Interviewer: The target is a bacterial pyruvate/ketoisovalerate oxidoreductase catalytic domain-containing protein: MDTGKHGKRVSRRKDKMTERIIVAGEGGQGIMLLGKVLAEAGMLGGKYVTWLPAYGAEVRGGTAHCMVTLSDSPIGSPYIEKADTAIILNSPSFGKFKNRVKQNGVFFVNSSLVEPKQLKGFRMFWHPFTSIAVETGNIKVANMVAIGCLLAFKEVVTKKSVLAVIQNHTPADRPQIGEVNRRALEEGMKLA

The starting binder is a nanobody: QVQLVESGGGLVQAGGSLRLSCAASGYTSSIKVYGWFRQAPGKEREGVAAMFASSGYALYADSVKGRFTISRDKGKNTVYLQMDSLKPEDTATYYCAASVGSGPYLYFAHWGQGTQVTVSS

The predicted pose of the binder on its target:
């Protein structure tokens, strides 16, 4: 508060943010799209962003993943050793990535496919993302439910930017795809 | 390499209109998103409008929605910002920007020098 009375730029100086996100699950669960939506939404908001998908042999044992870094400052390496946030959509990925989240980090885990379990020193959100996606009209939008849940907990990107990215990826002749993704995002935002 | 040059700024009365132009040259096929940003003295730069190069879908800041329109002439590699119903608070230096995808990195990598818009009451 001190500097606000001097006419300085105090009101505009918020915390610079950097959020490192590991997204993991099975290849058919839209893991790469989940990360790409977060990345493009961050870029539209003027952030520095990296999106690093898994390659070759790393896509084994029923797992796929990508790494997304969103930052108000330039990013040195797109590789994430320890994430701030992990979004985990299946059981093998939970096993593979449970040790890849930094102390006091947060997990968003799909309880439709992963048995709930508390890991000491972490914030855990267990929600049935797949089941909610099915109820919303399409099992393939569990990734958007998960994004919604993340945004309700921590607004790493805006809903508006996410919707714009969804629209950009929606074929012009299939607008219902955009609508079901939007509904899934909104259902996810109710969970946190 | 991508180069962006803005034009069309100037002095206008409140309630008036201006059309900004942004000529893009160089390796423009690499551009994924065109953006307009603005910065008033003593304030942080803020996004005004953005448009996906592929789909043409546009996004606007709440403060300008309904008054500003981003558009593009693909044949001329030119992006426009039509600014209607201008208010004194729209006074700022306006920047055209372009994003590219390069390996894992995404950000607005290319910026013009800016064009001044001044809205008088």
């Amino acid at each position: 508060m001190d500097t606000g009375k001097h006419g300085k730029r105090v009101s505009r100086r918020k915390d610079k943010m950097t959020e490192r996100i590991i997204v993991a699950g099975e290849g058919g669960q839209g893991i790469m799209l989940l990360g790409k939506v977060l990345a493009e939404a961050g870029m539209l908001g003027g952030k520095y962003v990296t999106w690093l998908p898994a390659y070759g042999a790393e896509v084994r044992g029923g797992t796929a993943h990508c790494m997304v870094t969103l930052s108000d400052s330039p990013i040195g390496s797109p590789y994430i050793e320890k994430a701030d946030t992990a979004i985990i959509l299946n059981s093998p990925s939970f096993g593979k990535f449970k040790n890849r989240v930094k102390q006091n980090g947060v997990f968003f885990v799909n309880s439709s496919l992963v048995e709930p379990k508390q890991l000491k020193g972490f914030r855990m959100f267990w929600h049935p993302f797949t089941s909610i996606a099915v109820e919303t009209g399409n099992i393939k939008v569990a990734n958007m439910v998960a994004i919604g849940c993340l945004l309700a907990f921590k607004e790493v990107v805006t809903k508006k930017s996410v919707l714009a990215v969804i629209q950009n990826h929606t074929p012009a002749d299939r607008p219902q795809i955009g609508e079901v993704n939007r509904r899934a995002l909104e259902e996810g935002m109710k969970l946190a | 390499q991508v180069q962006l040059v803005e034009s069309g700024g100037g002095l206008v009365q409140a309630g008036g209109s201006l059309r900004l132009s942004c000529a893009a040259s160089g390796y423009t096929s690499s551009i994924k998103v065109y953006g307009w940003f603005r910065q008033a003295p003593g304030k942080e730069r803020e996004g005004v409008a953005a448009m996906f190069a592929s789909s043409g879908y546009a996004l606007y800041a709440d403060s300008v929605k309904g008054r500003f329109t981003i558009s593009r002439d693909k044949g001329k590699n030119t992006v426009y910002l039509q600014m209607d119903s201008l208010k004194p608070e729209d006074t700022a230096t306006y920047y055209c920007a372009a994003s590219v995808g390069s390996g894992p990195y995404l950000y607005f990598a290319h910026w013009g020098q800016g064009t001044q818009v001044t809205v008088s009451s």

How does it sit?

Designer: All structures and binding effects here are computed, not measured. With each chain numbered sequentially, CDR2 residues F52, Y57 and L59 cover the target helices carrying L44 and A164. CDR3 rests against target M43, while its P104 and L106 form backbone hydrogen bonds with a target strand at W51 and V49.

Interviewer: What does V33M+S99E+P104F do in the opening round?

Designer: Predicted affinity decreases sharply. Binder V33 and S99 originally touch target M43, and P104 meets target P78. The variant has no reliable placement. Bulk or charge near M43 may be responsible, but the mutations cannot be separated.

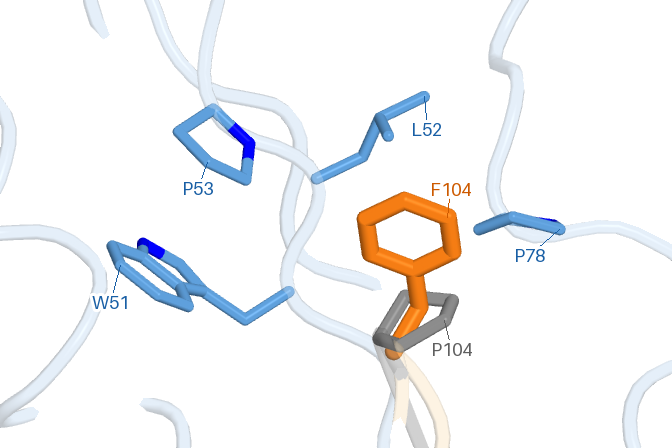
P104F is shown near target W51, L52 and P78, with the old side chain gray, the new one orange and target residues blue. Throughout, dashed lines are the polar contacts of just the one model drawn; the text goes by what most predictions agree on, which may be fewer bonds.

Interviewer: And Y105F+L106M?

Designer: Predicted affinity increases, making this the parent sequence. Without its hydroxyl, binder 105 loses a hydrogen bond to target G76's backbone, but adds target I75 and P78 to its T50 contact. Flexible M106 keeps the backbone bond and shifts its packing from target V49 to W51. Either mutation could account for the gain.

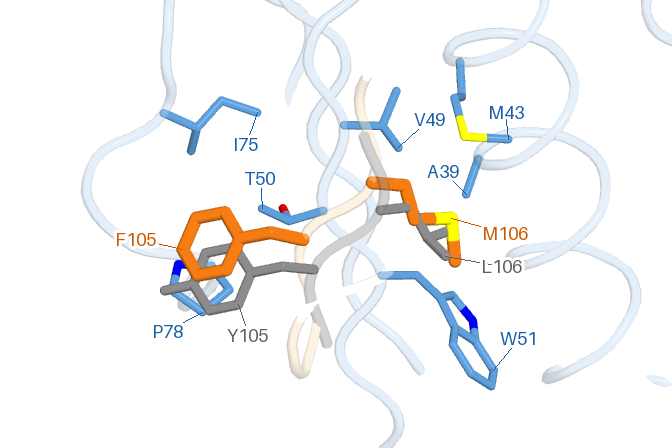
Y105F and L106M appear with target M43, V49, T50, W51, I75 and P78.

Interviewer: What about Y57L+F108Y?

Designer: The pair increases predicted affinity and is carried forward. Binder L57 retains target A164 and Q167 and adds N168, while Y108 reaches target G46 as well as M43. These additions may outweigh binder F105 losing target I75.

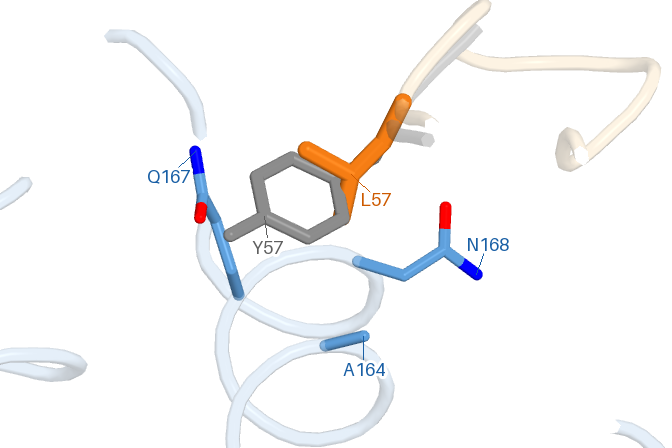
Y57L is shown beside target A164, Q167 and N168.

Interviewer: How does L57I+S99D+P104T fare?

Designer: There is a large decrease in predicted affinity, so the parent sequence stays. All three positions keep their partners, and binder T104 even adds target L52, so the contacts don't explain it. One possibility is the cost of placing charged aspartate against the target's nonpolar M43.

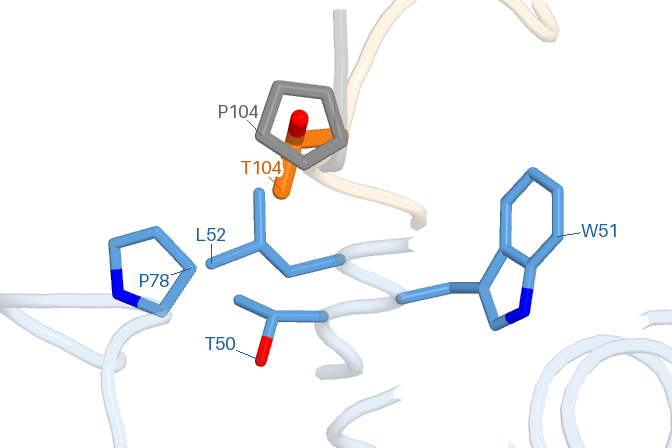
P104T appears with target T50, W51, L52 and P78.

Interviewer: What happens with F52L+L59N+P104S?

Designer: Predicted affinity falls steeply, and no dependable binding arrangement emerges. In the parent sequence, F52 and L59 both cover target L44, and P104 pairs with the target strand. Less hydrophobic cover and a looser CDR3 backbone are plausible causes.

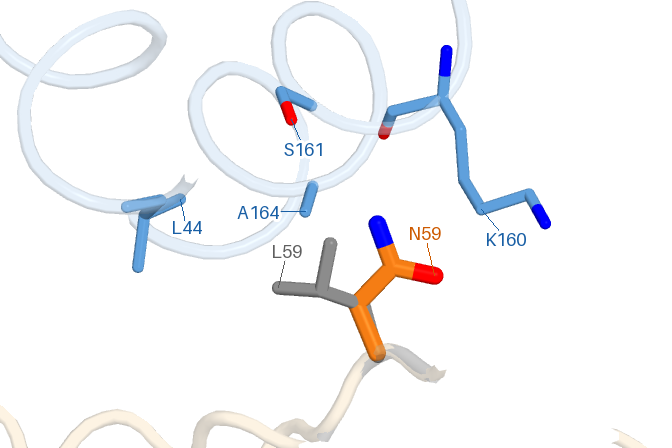
L59N is overlaid on the parent's pose near target L44, K160, S161 and A164.

Interviewer: And F52Y+S99T+F105Y?

Designer: This round increases predicted affinity and supplies the new parent sequence. Binder Y52 keeps target L44 and N168, loses V165, and hydrogen-bonds to E40, which also gains a salt bridge from binder K32. T99 stays against target M43, and the restored Y105 regains its bond to target G76. Engaging the acidic side chain probably helps, though no mutation is isolated.

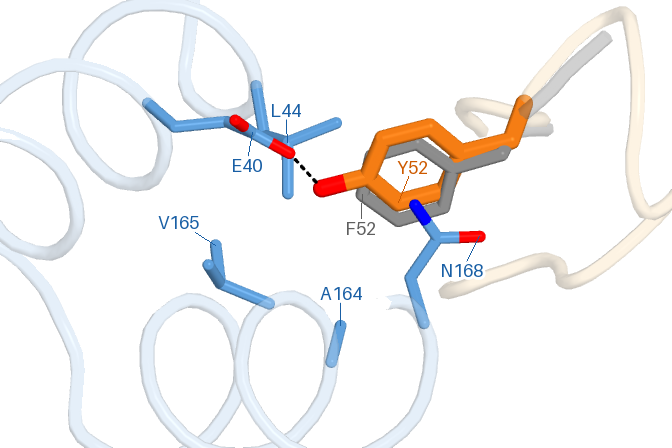
F52Y is shown among target E40, L44, A164, V165 and N168.

Interviewer: What does K32R+Y107I do?

Designer: It greatly decreases predicted affinity. Binder R32 keeps the positive charge but loses the salt bridge to target E40. I107 still meets target Y48, though perhaps less snugly than an aromatic ring does.

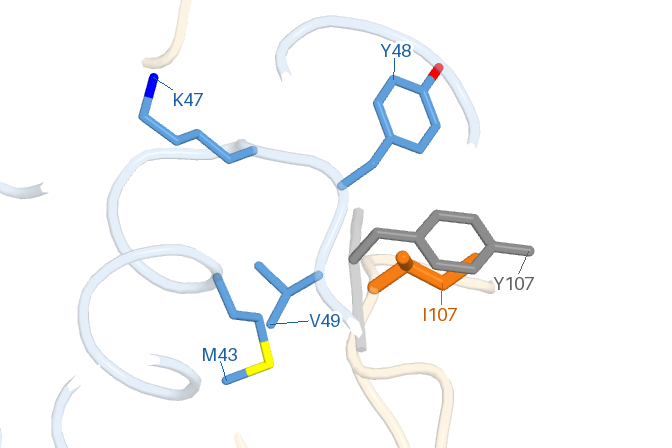
Y107I appears with target M43, K47, Y48 and V49.

Interviewer: What about A50D+Y52R?

Designer: Predicted affinity drops a long way, and the variant cannot be placed with confidence. Binder A50 only grazes target L44, while Y52 lies against it. Arginine might seem suited to target E40, but both mutations bring charge toward that leucine, where shedding water is probably costly.

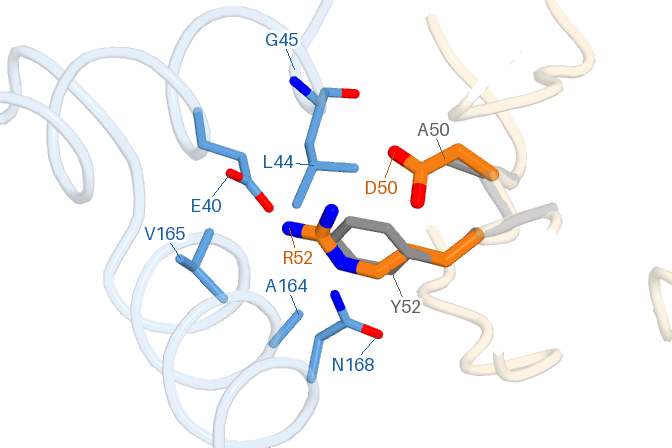
A50D and Y52R are overlaid on the parent's pose near target E40, L44 and N168.

Interviewer: How does Y52F+L57Y fare?

Designer: Restoring these starting residues decreases predicted affinity. Binder F52 picks up target A164 and V165 but has no hydroxyl for E40, and K32's salt bridge disappears too. Position 57 loses target N168. This supports the parent sequence's pair without showing which matters more.

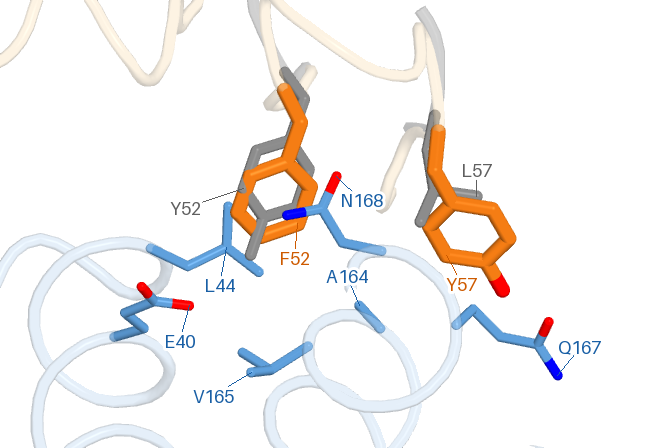
Y52F and L57Y are shown with target E40, L44, A164, V165, Q167 and N168.

Interviewer: And L59V+Y108M?

Designer: Predicted affinity decreases substantially. Binder L59 fits against target L44, K160 and S161, whereas the shorter valine hardly reaches the surface. M108 gives up target G46 and merely brushes M43. With the salt bridge to target E40 also gone, the fit appears looser in several places.

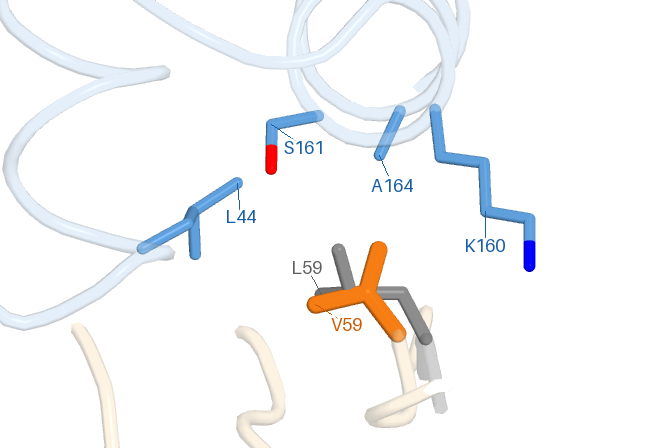
L59V appears beside target L44, K160, S161 and A164.

Interviewer: What happens with K32L+Y107S?

Designer: The result is a decrease in predicted affinity. Binder 32 exchanges its salt bridge to target E40 for nonpolar contact with M43. S107 still touches target Y48 and adds a hydrogen bond to V49's backbone, apparently too little to replace the lost charge and ring.

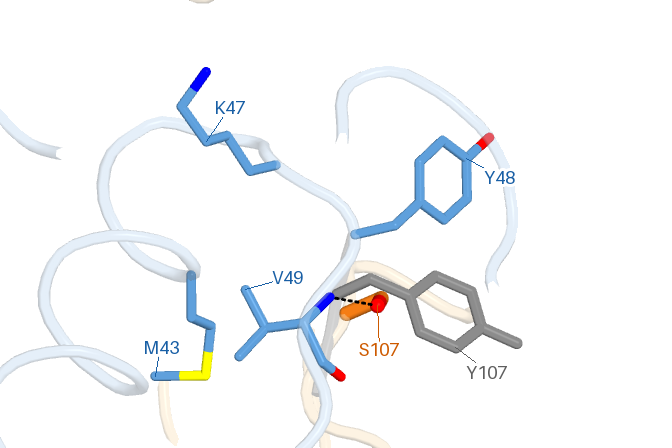
Y107S is shown with target M43, K47, Y48 and V49.

Interviewer: What does A50L+Y108M do?

Designer: Predicted affinity decreases markedly. Binder L50 makes fuller contact with target L44, but the nanobody shifts, losing the salt bridge to target E40 and L57's contact with target N168. M108 again loses target G46. Leucine may act as a wedge, although Y108M could itself explain much of the loss.

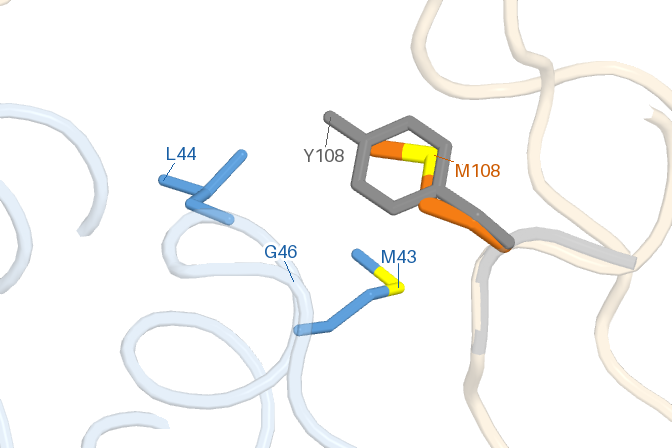
Y108M appears near target M43, L44 and G46.

Interviewer: What about Y52L+S55L+M106K?

Designer: Predicted affinity plunges, leaving the binding geometry uncertain. Leucine side chains cannot make the hydrogen bonds that binder Y52 and S55 form with target E40 and N168. Lysine at 106 also puts charge where methionine meets target M43 and V49, a likely mismatch.

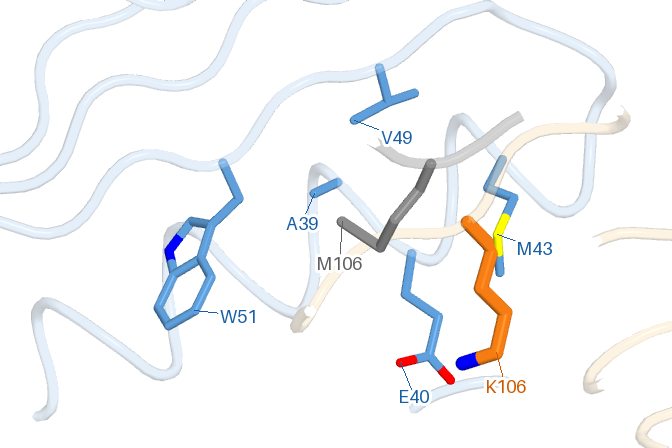
M106K is overlaid on the parent's pose among target A39, E40, M43, V49 and W51.

Interviewer: How does Y52R+L57Y fare?

Designer: It sharply decreases predicted affinity, with no trustworthy complex to inspect. Binder Y52 ordinarily spans target E40, L44 and N168, with L57 alongside. Since Y57 allows a defined interface when paired with F52, arginine is the likelier cause, perhaps because it replaces the ring over target L44.

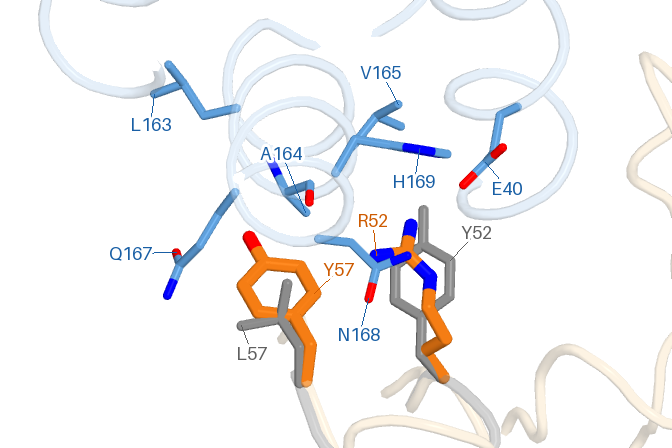
Y52R and L57Y are overlaid on the parent's pose near target E40, A164, Q167 and N168.

Interviewer: And Y52G+Y108A?

Designer: Predicted affinity decreases greatly, and the placement is unresolved. The mutations strip away one ring beside target E40 and L44 and another beside target G46, presumably leaving gaps at both sites.

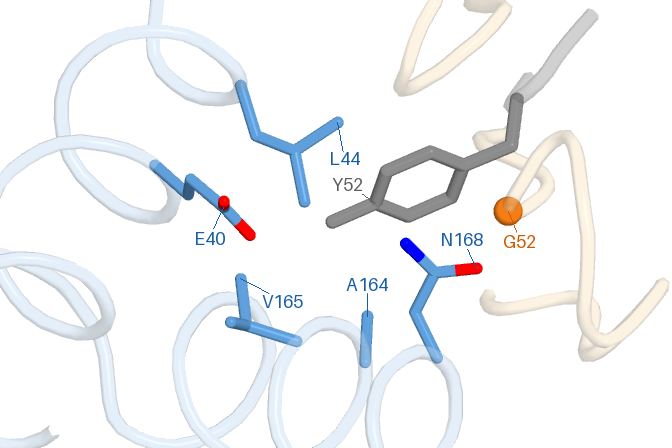
Y52G is shown with target E40, L44, A164, V165 and N168.

Interviewer: Which design comes out best overall?

Designer: The parent sequence from round six, whose predicted affinity is far above the start's and whose interface is confidently modelled. It carries F52Y+Y57L+S99T+L106M+F108Y: QVQLVESGGGLVQAGGSLRLSCAASGYTSSIKVYGWFRQAPGKEREGVAAMYASSGLALYADSVKGRFTISRDKGKNTVYLQMDSLKPEDTATYYCAATVGSGPYMYYAHWGQGTQVTVSS

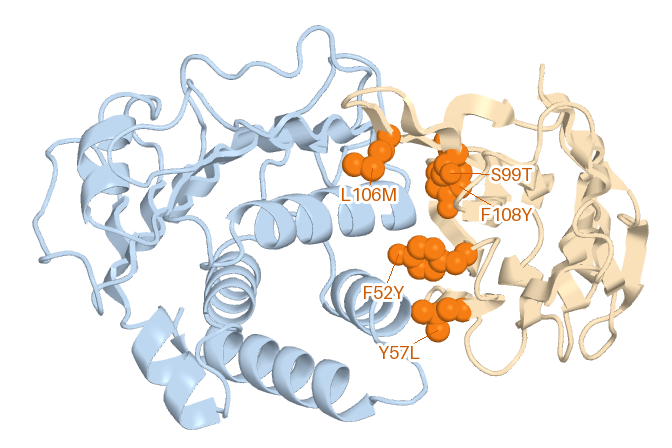
The final complex shows the target in pale blue and the binder in pale orange, with side chains that differ from the start as orange spheres.

Interviewer: What does this target want from a binder?

Designer: The predictions favor hydrophobic cover over target M43 and L44, with polar partners around it. On the binder, that means lysine at 32 and tyrosine at 52 for target E40, serine at 55 for target N168, and leucines at 57 and 59 along the helices. In CDR3, they favor a small neutral residue at 99, proline at 104 and methionine at 106 along the target strand, and aromatic rings at 105, 107 and 108.

Because the mutations come in groups, these individual preferences are inferences. The changes to avoid appear to be adding charge at binder 50, 52, 99 or 106, enlarging 50, shortening 59, replacing P104, and giving up the rings or the salt bridge to target E40.